The site on the polymerase beta nucleotidyltransferase domain-containing protein from Heliobacterium posed a mixed chemical problem. Its helices presented nonpolar side chains beside lysines and histidines, while a neighboring glycine-rich loop offered mostly backbone. A binder had to cover the nonpolar surface without leaving polar groups cut off from water and unpaired.

Target sequence: MDFYEIKEKSEPILKKYGIVRAYMFGSFARGEQKETSDVDLLIEYGGSKEKLSLFSFVELKEKLEESLQRKVDLTTEMGLTERIRNNVLRDRKLIFDLHEAFTHGNDQ

Starting nanobody (VHH), numbered sequentially along the chain: QVQLQESGGGLVQPGGSLRLSCIASGRTSSIALMGWFRQVPGKERTFVSGILWTGGATYYVNSVKGRFTISRDRAKNTVYLQMNSLKPEDTAVYYCAAMLIEDTNRYWGQGTQVTVSS

Co-folded model of the target and the binder:
């Protein structure tokens, strides 16, 4: 399983839960993954009136794990510490950005 | 496949208001985002406003912030654009657009003319 397979499988699930932007980081983003490696995702929720509830967060994680057939670690912007932040920003790969896709995406 | 139908365009004086509506039909359960673009003859369509279908976050081009408000009614599969304090430079054909969860294409309505003139 590589980045493109993870992106293809995770993107529709993330969008359905109101995620507006997502990155992969960690070993999969660096190409250093092993058979037992977890998938690390940094997610941004876009609900201006609603927060992603604890139930929805757990459900999203479970649906991603079912689709990817491995453990998934979901991290939010608020969950980044200073130490982890530098590593994440260096290694991350964009899965999708809904605003950018909508405003500047390809038609036809 | 999703089909989009706009309504609510027309002629209005500077400073006036209009409310655009766009009804989606077809695979509406797959909608991720809807919004509005506008086009002046001889130029490309440009982004005006968008709203995320599930989470409800909104986006605006700078020139309409504070004057235009996007909203949606998920039960009616409809997106609205409330346009206040209209200016002659807002004159354009306004297009409804949608993006579905499962593809990367944007779907378009037929457009509705908005004309702001004294």
């Amino acid at each position: 399983m590589d980045f493109y397979e993870i992106k293809e499988k995770s993107e529709p699930i993330l969008k359905k839960y109101g995620i507006v932007r997502a990155y992969m980081f960690g070993s999969f983003a660096r190409g250093e993954q092993k058979e037992t490696s977890d998938v690390d995702l940094l997610i941004e929720y876009g609900g201006s009136k609603e927060k992603l509830s604890l139930f929805s967060f757990v459900e999203l994680k479970e649906k991603l794990e079912e689709s990817l057939q491995r453990k998934v670690d979901l991290t939010t912007e608020m969950g980044l510490t200073e130490r982890i932040r530098n590593n994440v920003l260096r290694d991350r790969k964009l899965i999708f950005d809904l605003h950018e896709a909508f405003t500047h995406g390809n038609d036809q | 496949q999703v089909q989009l139908q706009e309504s609510g365009g027309g002629l209005v004086q500077p400073g006036g208001s209009l409310r655009l509506s766009c009804i989606a039909s077809g695979r509406t359960s797959s909608i991720a985002l809807m919004g509005w673009f506008r086009q002046v003859p001889g130029k490309e369509r440009t982004f005006v406003s968008g709203i995320l279908w599930t989470g409800g976050a909104t986006y605006y081009v700078n020139s309409v912030k504070g004057r235009f408000t996007i909203s949606r009614d998920r039960a009616k599969n409809t997106v609205y654009l409330q346009m206040n304090s209209l200016k002659p430079e807002d004159t354009a054909v306004y297009y409804c657009a949608a993006m579905l969860i499962e593809d990367t294409n944007r779907y378009w309505g037929q457009g509705t003319q908005v004309t702001v003139s004294s």

All structures and effects described here came from a structural model and are plausible but unverified predictions. Initially, the nanobody surrounded target Phe102 with residues from CDR1, CDR3 and the framework, and laid CDR2 along the target loop from Gly46 to Ser48. Each nanobody mutant was built from and compared with the reference, meaning the best design up to that point.

With Leu33Ile in place, predicted binding rose. In CDR1, isoleucine lay against target Leu98 and Phe102 just as leucine had, and the adjacent binder Ala32 now reached Leu98 too. Since the side chains are isomers, the gain probably came from a better-fitting shape. This mutant became the reference.

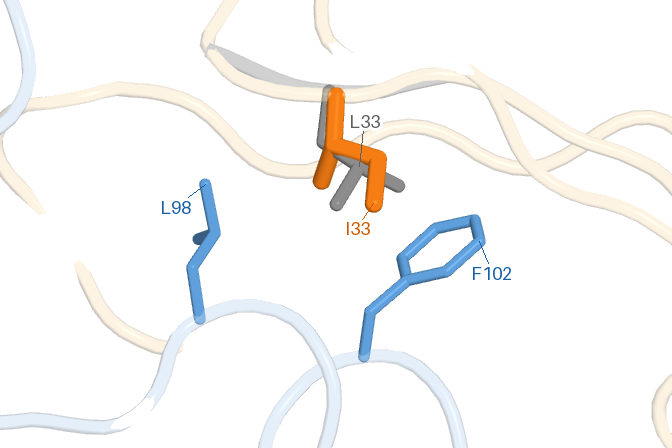
Leu33Ile beside target Leu98 and Phe102, with the old side chain in gray, the new one in orange and target residues in blue. The close-ups each come from a single predicted structure, whose polar contacts are dashed; the description keeps to bonds found in a majority of the models.

In terms of predicted binding, Tyr59Phe was neither a gain nor a loss, and the reference was kept. Either ring at this CDR2 position rested against target His99, suggesting that the tyrosine hydroxyl contributed little.

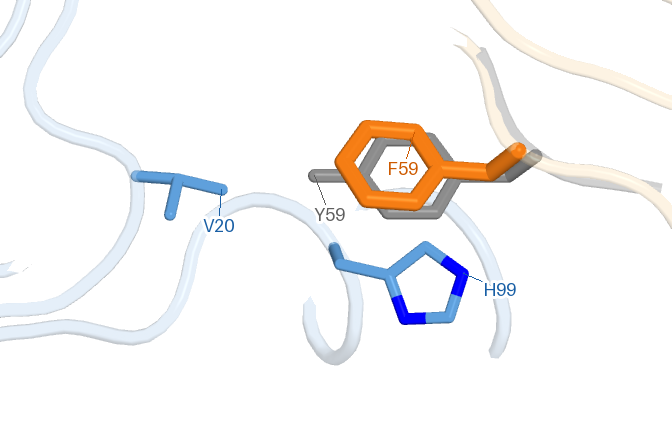
Tyr59Phe with target Val20 and His99.

The Arg106Tyr mutant was severely impaired in modelled binding. The CDR3 arginine had hydrogen-bonded to the backbone of target Phe102 and Thr103 and touched Phe102 and Gly105, near the end of a helix. The mutant could not be placed reliably. A rigid phenol was presumably a poor substitute for a flexible, positively charged donor suited to backbone carbonyls.

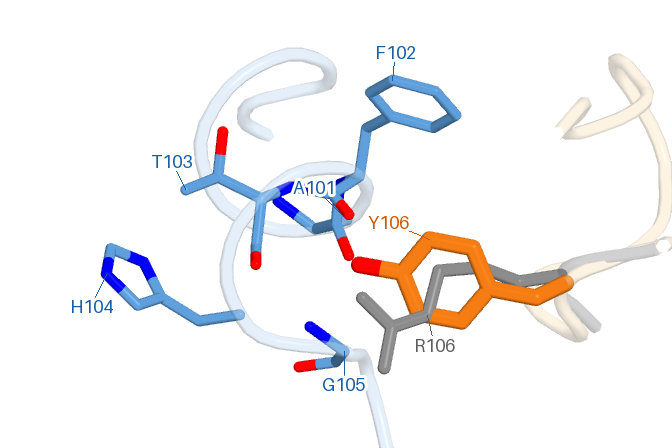
Arg106Tyr laid onto the earlier design's pose, with target residues Ala101 through Gly105.

When Ile33Thr was introduced into the reference, predicted binding weakened. Threonine still met target Leu98 and Phe102, but the backbone hydrogen bond between binder Gly55 and target Ser48 disappeared. Threonine branches like isoleucine but is smaller and carries a hydroxyl, which likely suited these nonpolar partners less well.

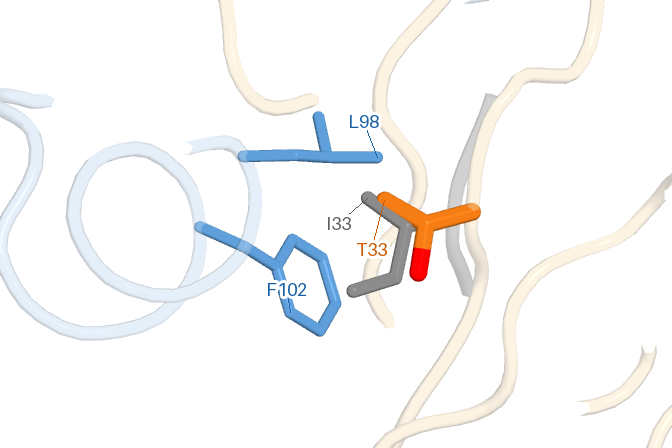
Ile33Thr with target Leu98 and Phe102.

Met99Phe was predicted to destabilize the complex. In CDR3, the ring kept methionine's contacts with target Ala101 and Phe102 and added Lys15 and Leu98, while new hydrogen bonds formed elsewhere to target Lys15 and Arg21. However, binder Ala32 parted from target Leu98, and binder Leu52 from target Val20 and Gly46. Accommodating the bulkier side chain apparently cost more than the new contacts returned.

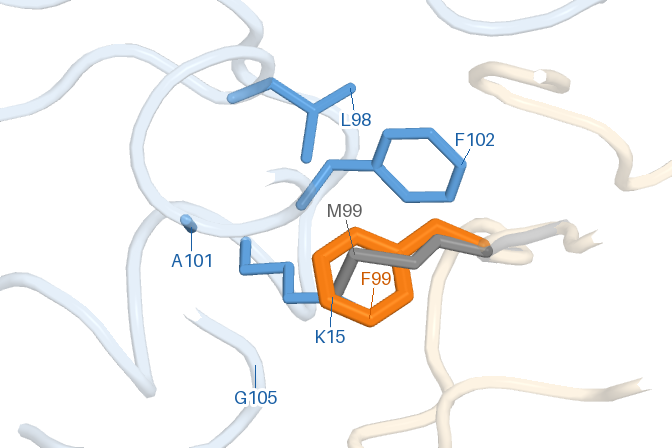
Met99Phe with target Lys15, Leu98, Ala101 and Phe102, the old binder laid onto the new pose.

With Gly35Glu in place, computed binding fell sharply. This CDR1 glycine had only grazed target Phe102, and the mutant gave no dependable arrangement of the complex. The absence of a side chain probably left room for the target's ring, where glutamate would bring both crowding and a buried charge.

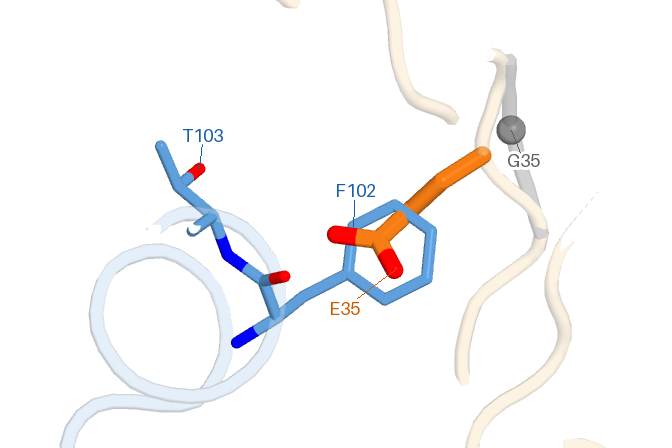
Gly35Glu laid onto the earlier design's pose, with target Phe102 and Thr103.

In terms of expected binding, Tyr59Met was level with the reference and was not carried forward. Methionine took over the contact with target His99, and binder Ala57 gained one with target Gly47. Covering the histidine therefore did not seem to require an aromatic ring.

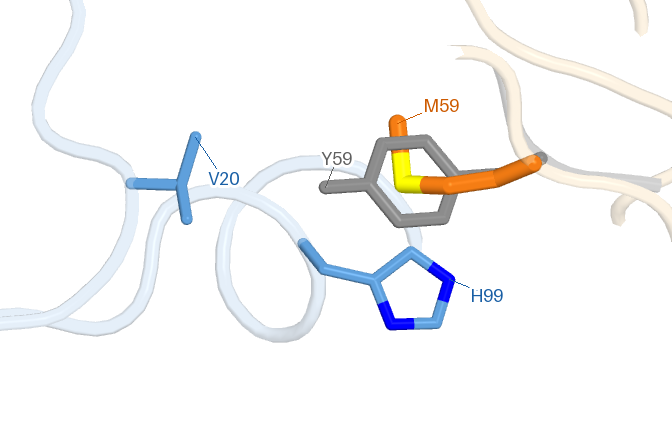
Tyr59Met with target Val20 and His99.

The Arg106Leu mutant was impaired in predicted binding. Leucine still touched target Phe102, but lost the contact with Gly105 and the hydrogen bonds to the Phe102 and Thr103 backbone. Together with the tyrosine result, this suggested that nonpolar bulk could not replace arginine's reach and hydrogen bonding.

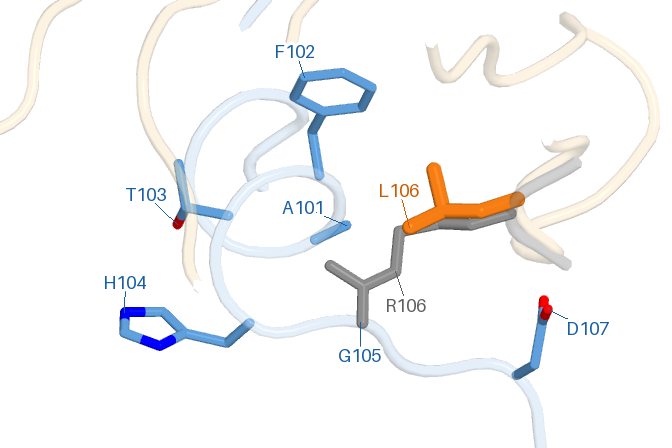
Arg106Leu with target residues Ala101 through Gly105 and Asp107.

When Ile33Ser was introduced, modelled binding weakened greatly. Isoleucine had covered target Leu98 and Phe102, whereas the mutant's position was too uncertain to assign contacts. Serine has even less nonpolar surface than threonine, so the larger loss fitted a need for hydrocarbon against this helix.

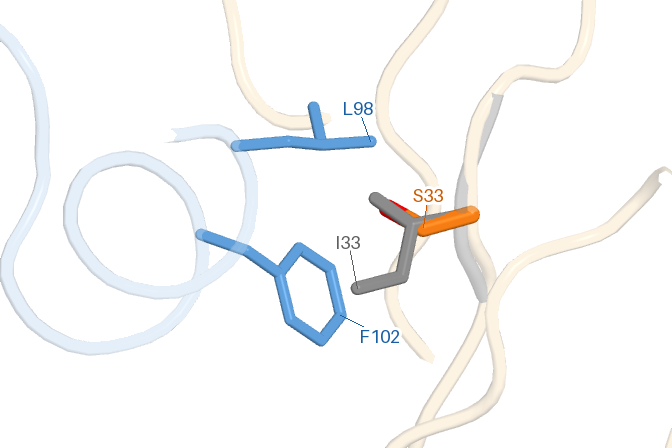
Ile33Ser laid onto the earlier design's pose, with target Leu98 and Phe102.

Gly55Arg destabilized the modelled complex. The CDR2 glycine had formed a backbone hydrogen bond with target Ser48, whereas arginine bonded to the backbone of target Tyr45. Binder Ala32, Leu52 and Thr54 also lost their respective contacts with target Leu98, Gly46 and Gly18. Glycine may have permitted a loop shape that the large side chain disturbed.

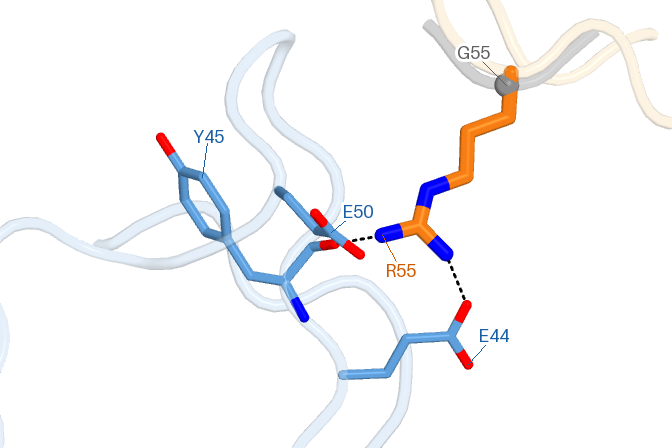
Gly55Arg with target Glu44, Tyr45 and Glu50, the old binder laid onto the new pose.

With Thr54Ile in place, predicted binding rose. In the reference, this CDR2 threonine had touched only target Gly18, whereas isoleucine reached Lys16 as well. Binder Gly56 also gained a backbone hydrogen bond with target Gly46. Lysine is largely hydrocarbon below its charged tip, so the added nonpolar surface plausibly suited it and helped seat the loop. This mutant, carrying Ile33 and Ile54, became the reference.

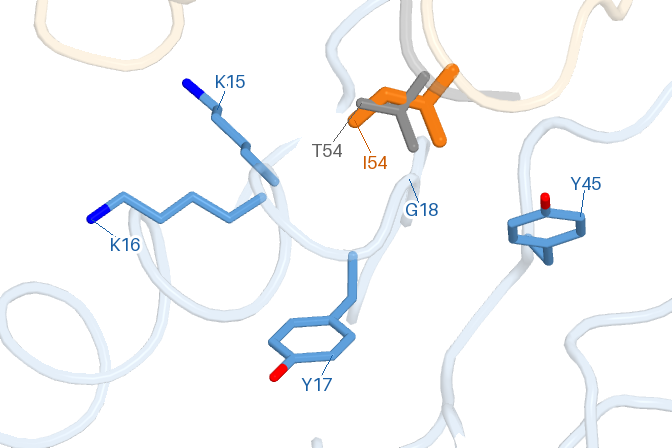
Thr54Ile with target residues Lys15 through Gly18 and Tyr45.

In terms of computed binding, Met99Gln was a large step backward. The nanobody shifted on the target, with glutamine touching target Leu98 and Phe102 where methionine had touched Ala101 and Phe102. Contacts formed elsewhere with target His99 and Gly47, but binder Ala32 and Leu52 left target Leu98, and Leu52 also left target Gly46. Glutamine is close to methionine in size, which pointed to its polar amide as the likely liability.

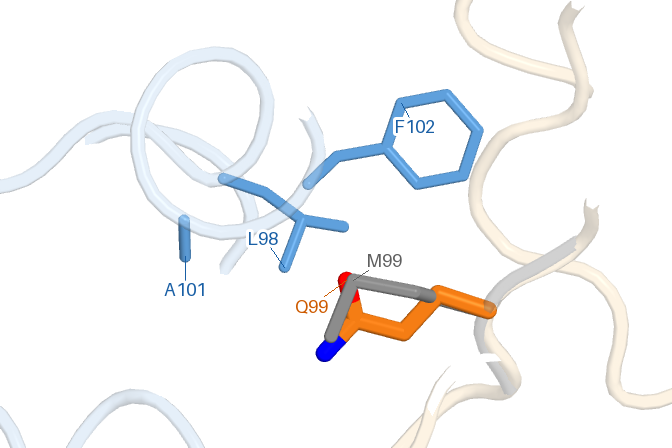
Met99Gln with target Leu98, Ala101 and Phe102, the old binder laid onto the new pose.

The Gly56Ser mutant was impaired in expected binding. Serine preserved this CDR2 position's backbone hydrogen bond with target Gly46 and bonded to the backbone of target Ser48, but binder Gly55 lost its own bond to Ser48. The hydroxyl may simply have displaced a better interaction.

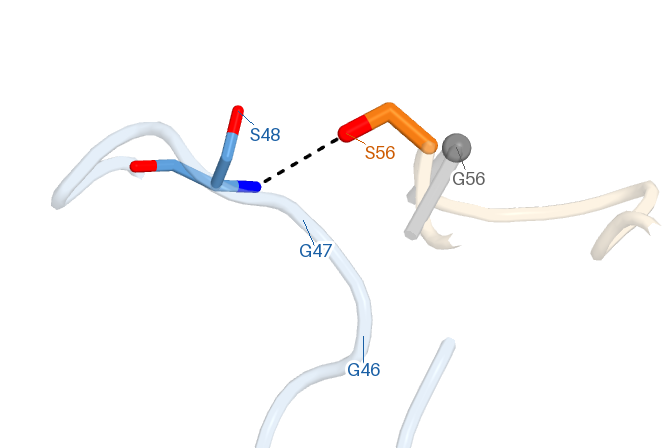
Gly56Ser with target Gly46, Gly47 and Ser48.

When Ile33Leu restored the starting residue, predicted binding weakened. Both side chains met target Leu98 and Phe102, and binder Arg106 even gained a hydrogen bond to the backbone of target Gly105. The contacts did not explain the loss, but the preference for isoleucine held with Ile54 present.

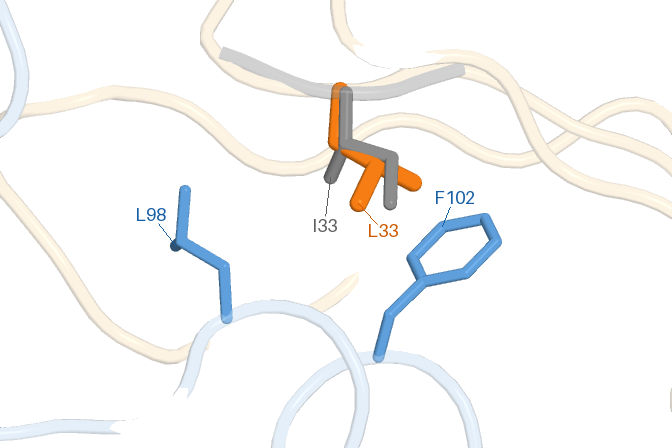
Ile33Leu with target Leu98 and Phe102.

Ala57Ile was computed to destabilize the complex. In CDR2, alanine had lain against target Gly46 and Gly47 and hydrogen-bonded to Gly46 through its backbone. Isoleucine merely touched Gly46, and binder Gly56 lost its backbone bond to that residue too. The branched side chain probably kept the backbones from approaching closely enough.

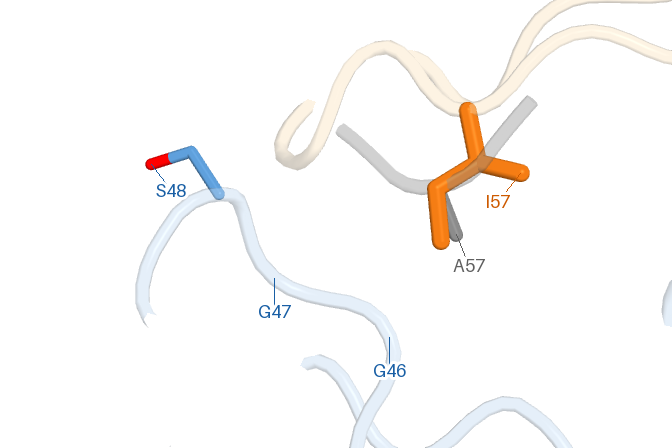
Ala57Ile with target Gly46, Gly47 and Ser48.

With Leu52Val in place, modelled binding rose. The CDR2 leucine had contacted target Val20, Gly46 and Leu98, of which valine kept only Val20, while framework Phe37 of the binder gained contact with target Thr103. The shorter side chain may have let nearby surfaces settle together, although the contacts alone did not establish this. The mutation joined Ile33 and Ile54 in the reference.

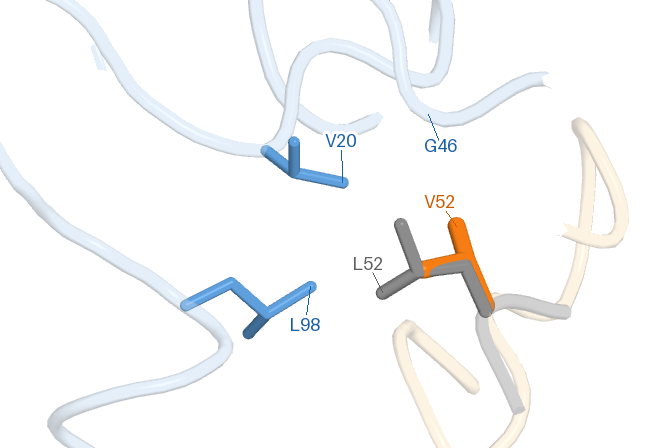
Leu52Val with target Val20, Gly46 and Leu98.

In terms of predicted binding, Gly56Ala was neither a gain nor a loss, so glycine was retained. The backbone hydrogen bond with target Gly46 persisted. Tolerance of a methyl group suggested that serine's earlier penalty arose from its hydroxyl, although the reference had changed in between.

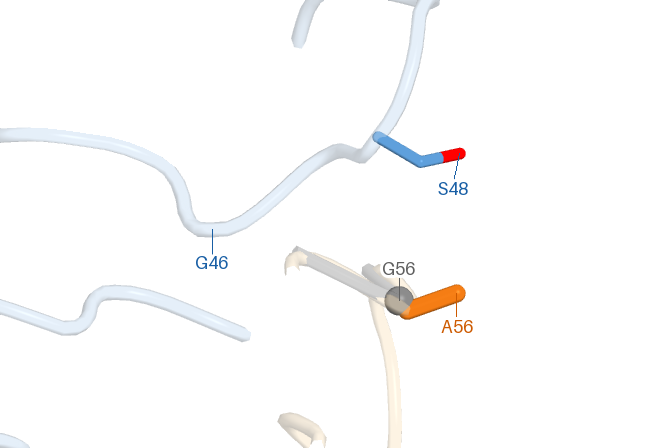
Gly56Ala with target Gly46 and Ser48.

The best design overall combined Leu33Ile, Leu52Val and Thr54Ile. It was predicted to bind far better than the starting nanobody, and its interface was modelled with confidence.

Final sequence: QVQLQESGGGLVQPGGSLRLSCIASGRTSSIAIMGWFRQVPGKERTFVSGIVWIGGATYYVNSVKGRFTISRDRAKNTVYLQMNSLKPEDTAVYYCAAMLIEDTNRYWGQGTQVTVSS

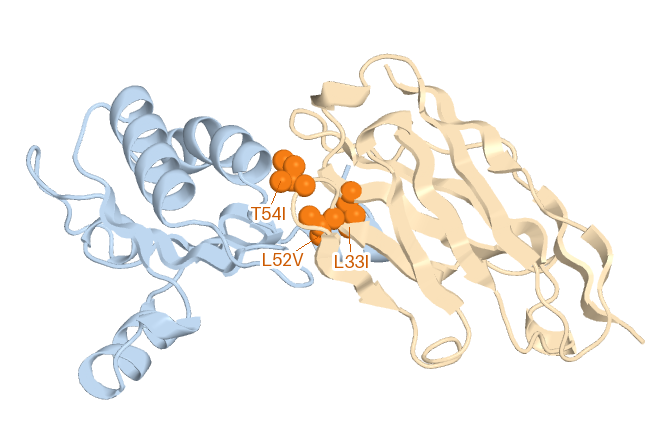
The whole final complex, with the target in pale blue, the binder in pale orange and the side chains that differ from the start as orange spheres.

Taken together, the predictions favored a closely fitted nonpolar surface around target Leu98 and Phe102, formed by binder Ala32, Ile33, Phe37, Phe47, Ala97 and Met99. At binder position 33, isoleucine was preferred to leucine, threonine and especially serine. At position 99, flexible, nonpolar methionine was preferred to a ring or an amide. Near the end of the same target helix, binder Arg106 supplied hydrogen bonds to the backbone, and neither leucine nor tyrosine was an adequate replacement.

Along the target loop from Gly46 to Ser48, the predictions favored small binder residues that allowed backbone pairing: glycine at 55, glycine or alanine at 56, and alanine at 57. Beside them, they favored a compact valine at 52 against target Val20 and isoleucine at 54 against target Lys16 and Gly18, while position 59 accepted tyrosine, phenylalanine or methionine against target His99. The changes they disfavored in the binder were polar side chains at 33 and 99, glutamate in place of Gly35, serine at 56, added bulk at 55, 57 and 99, and loss of Arg106.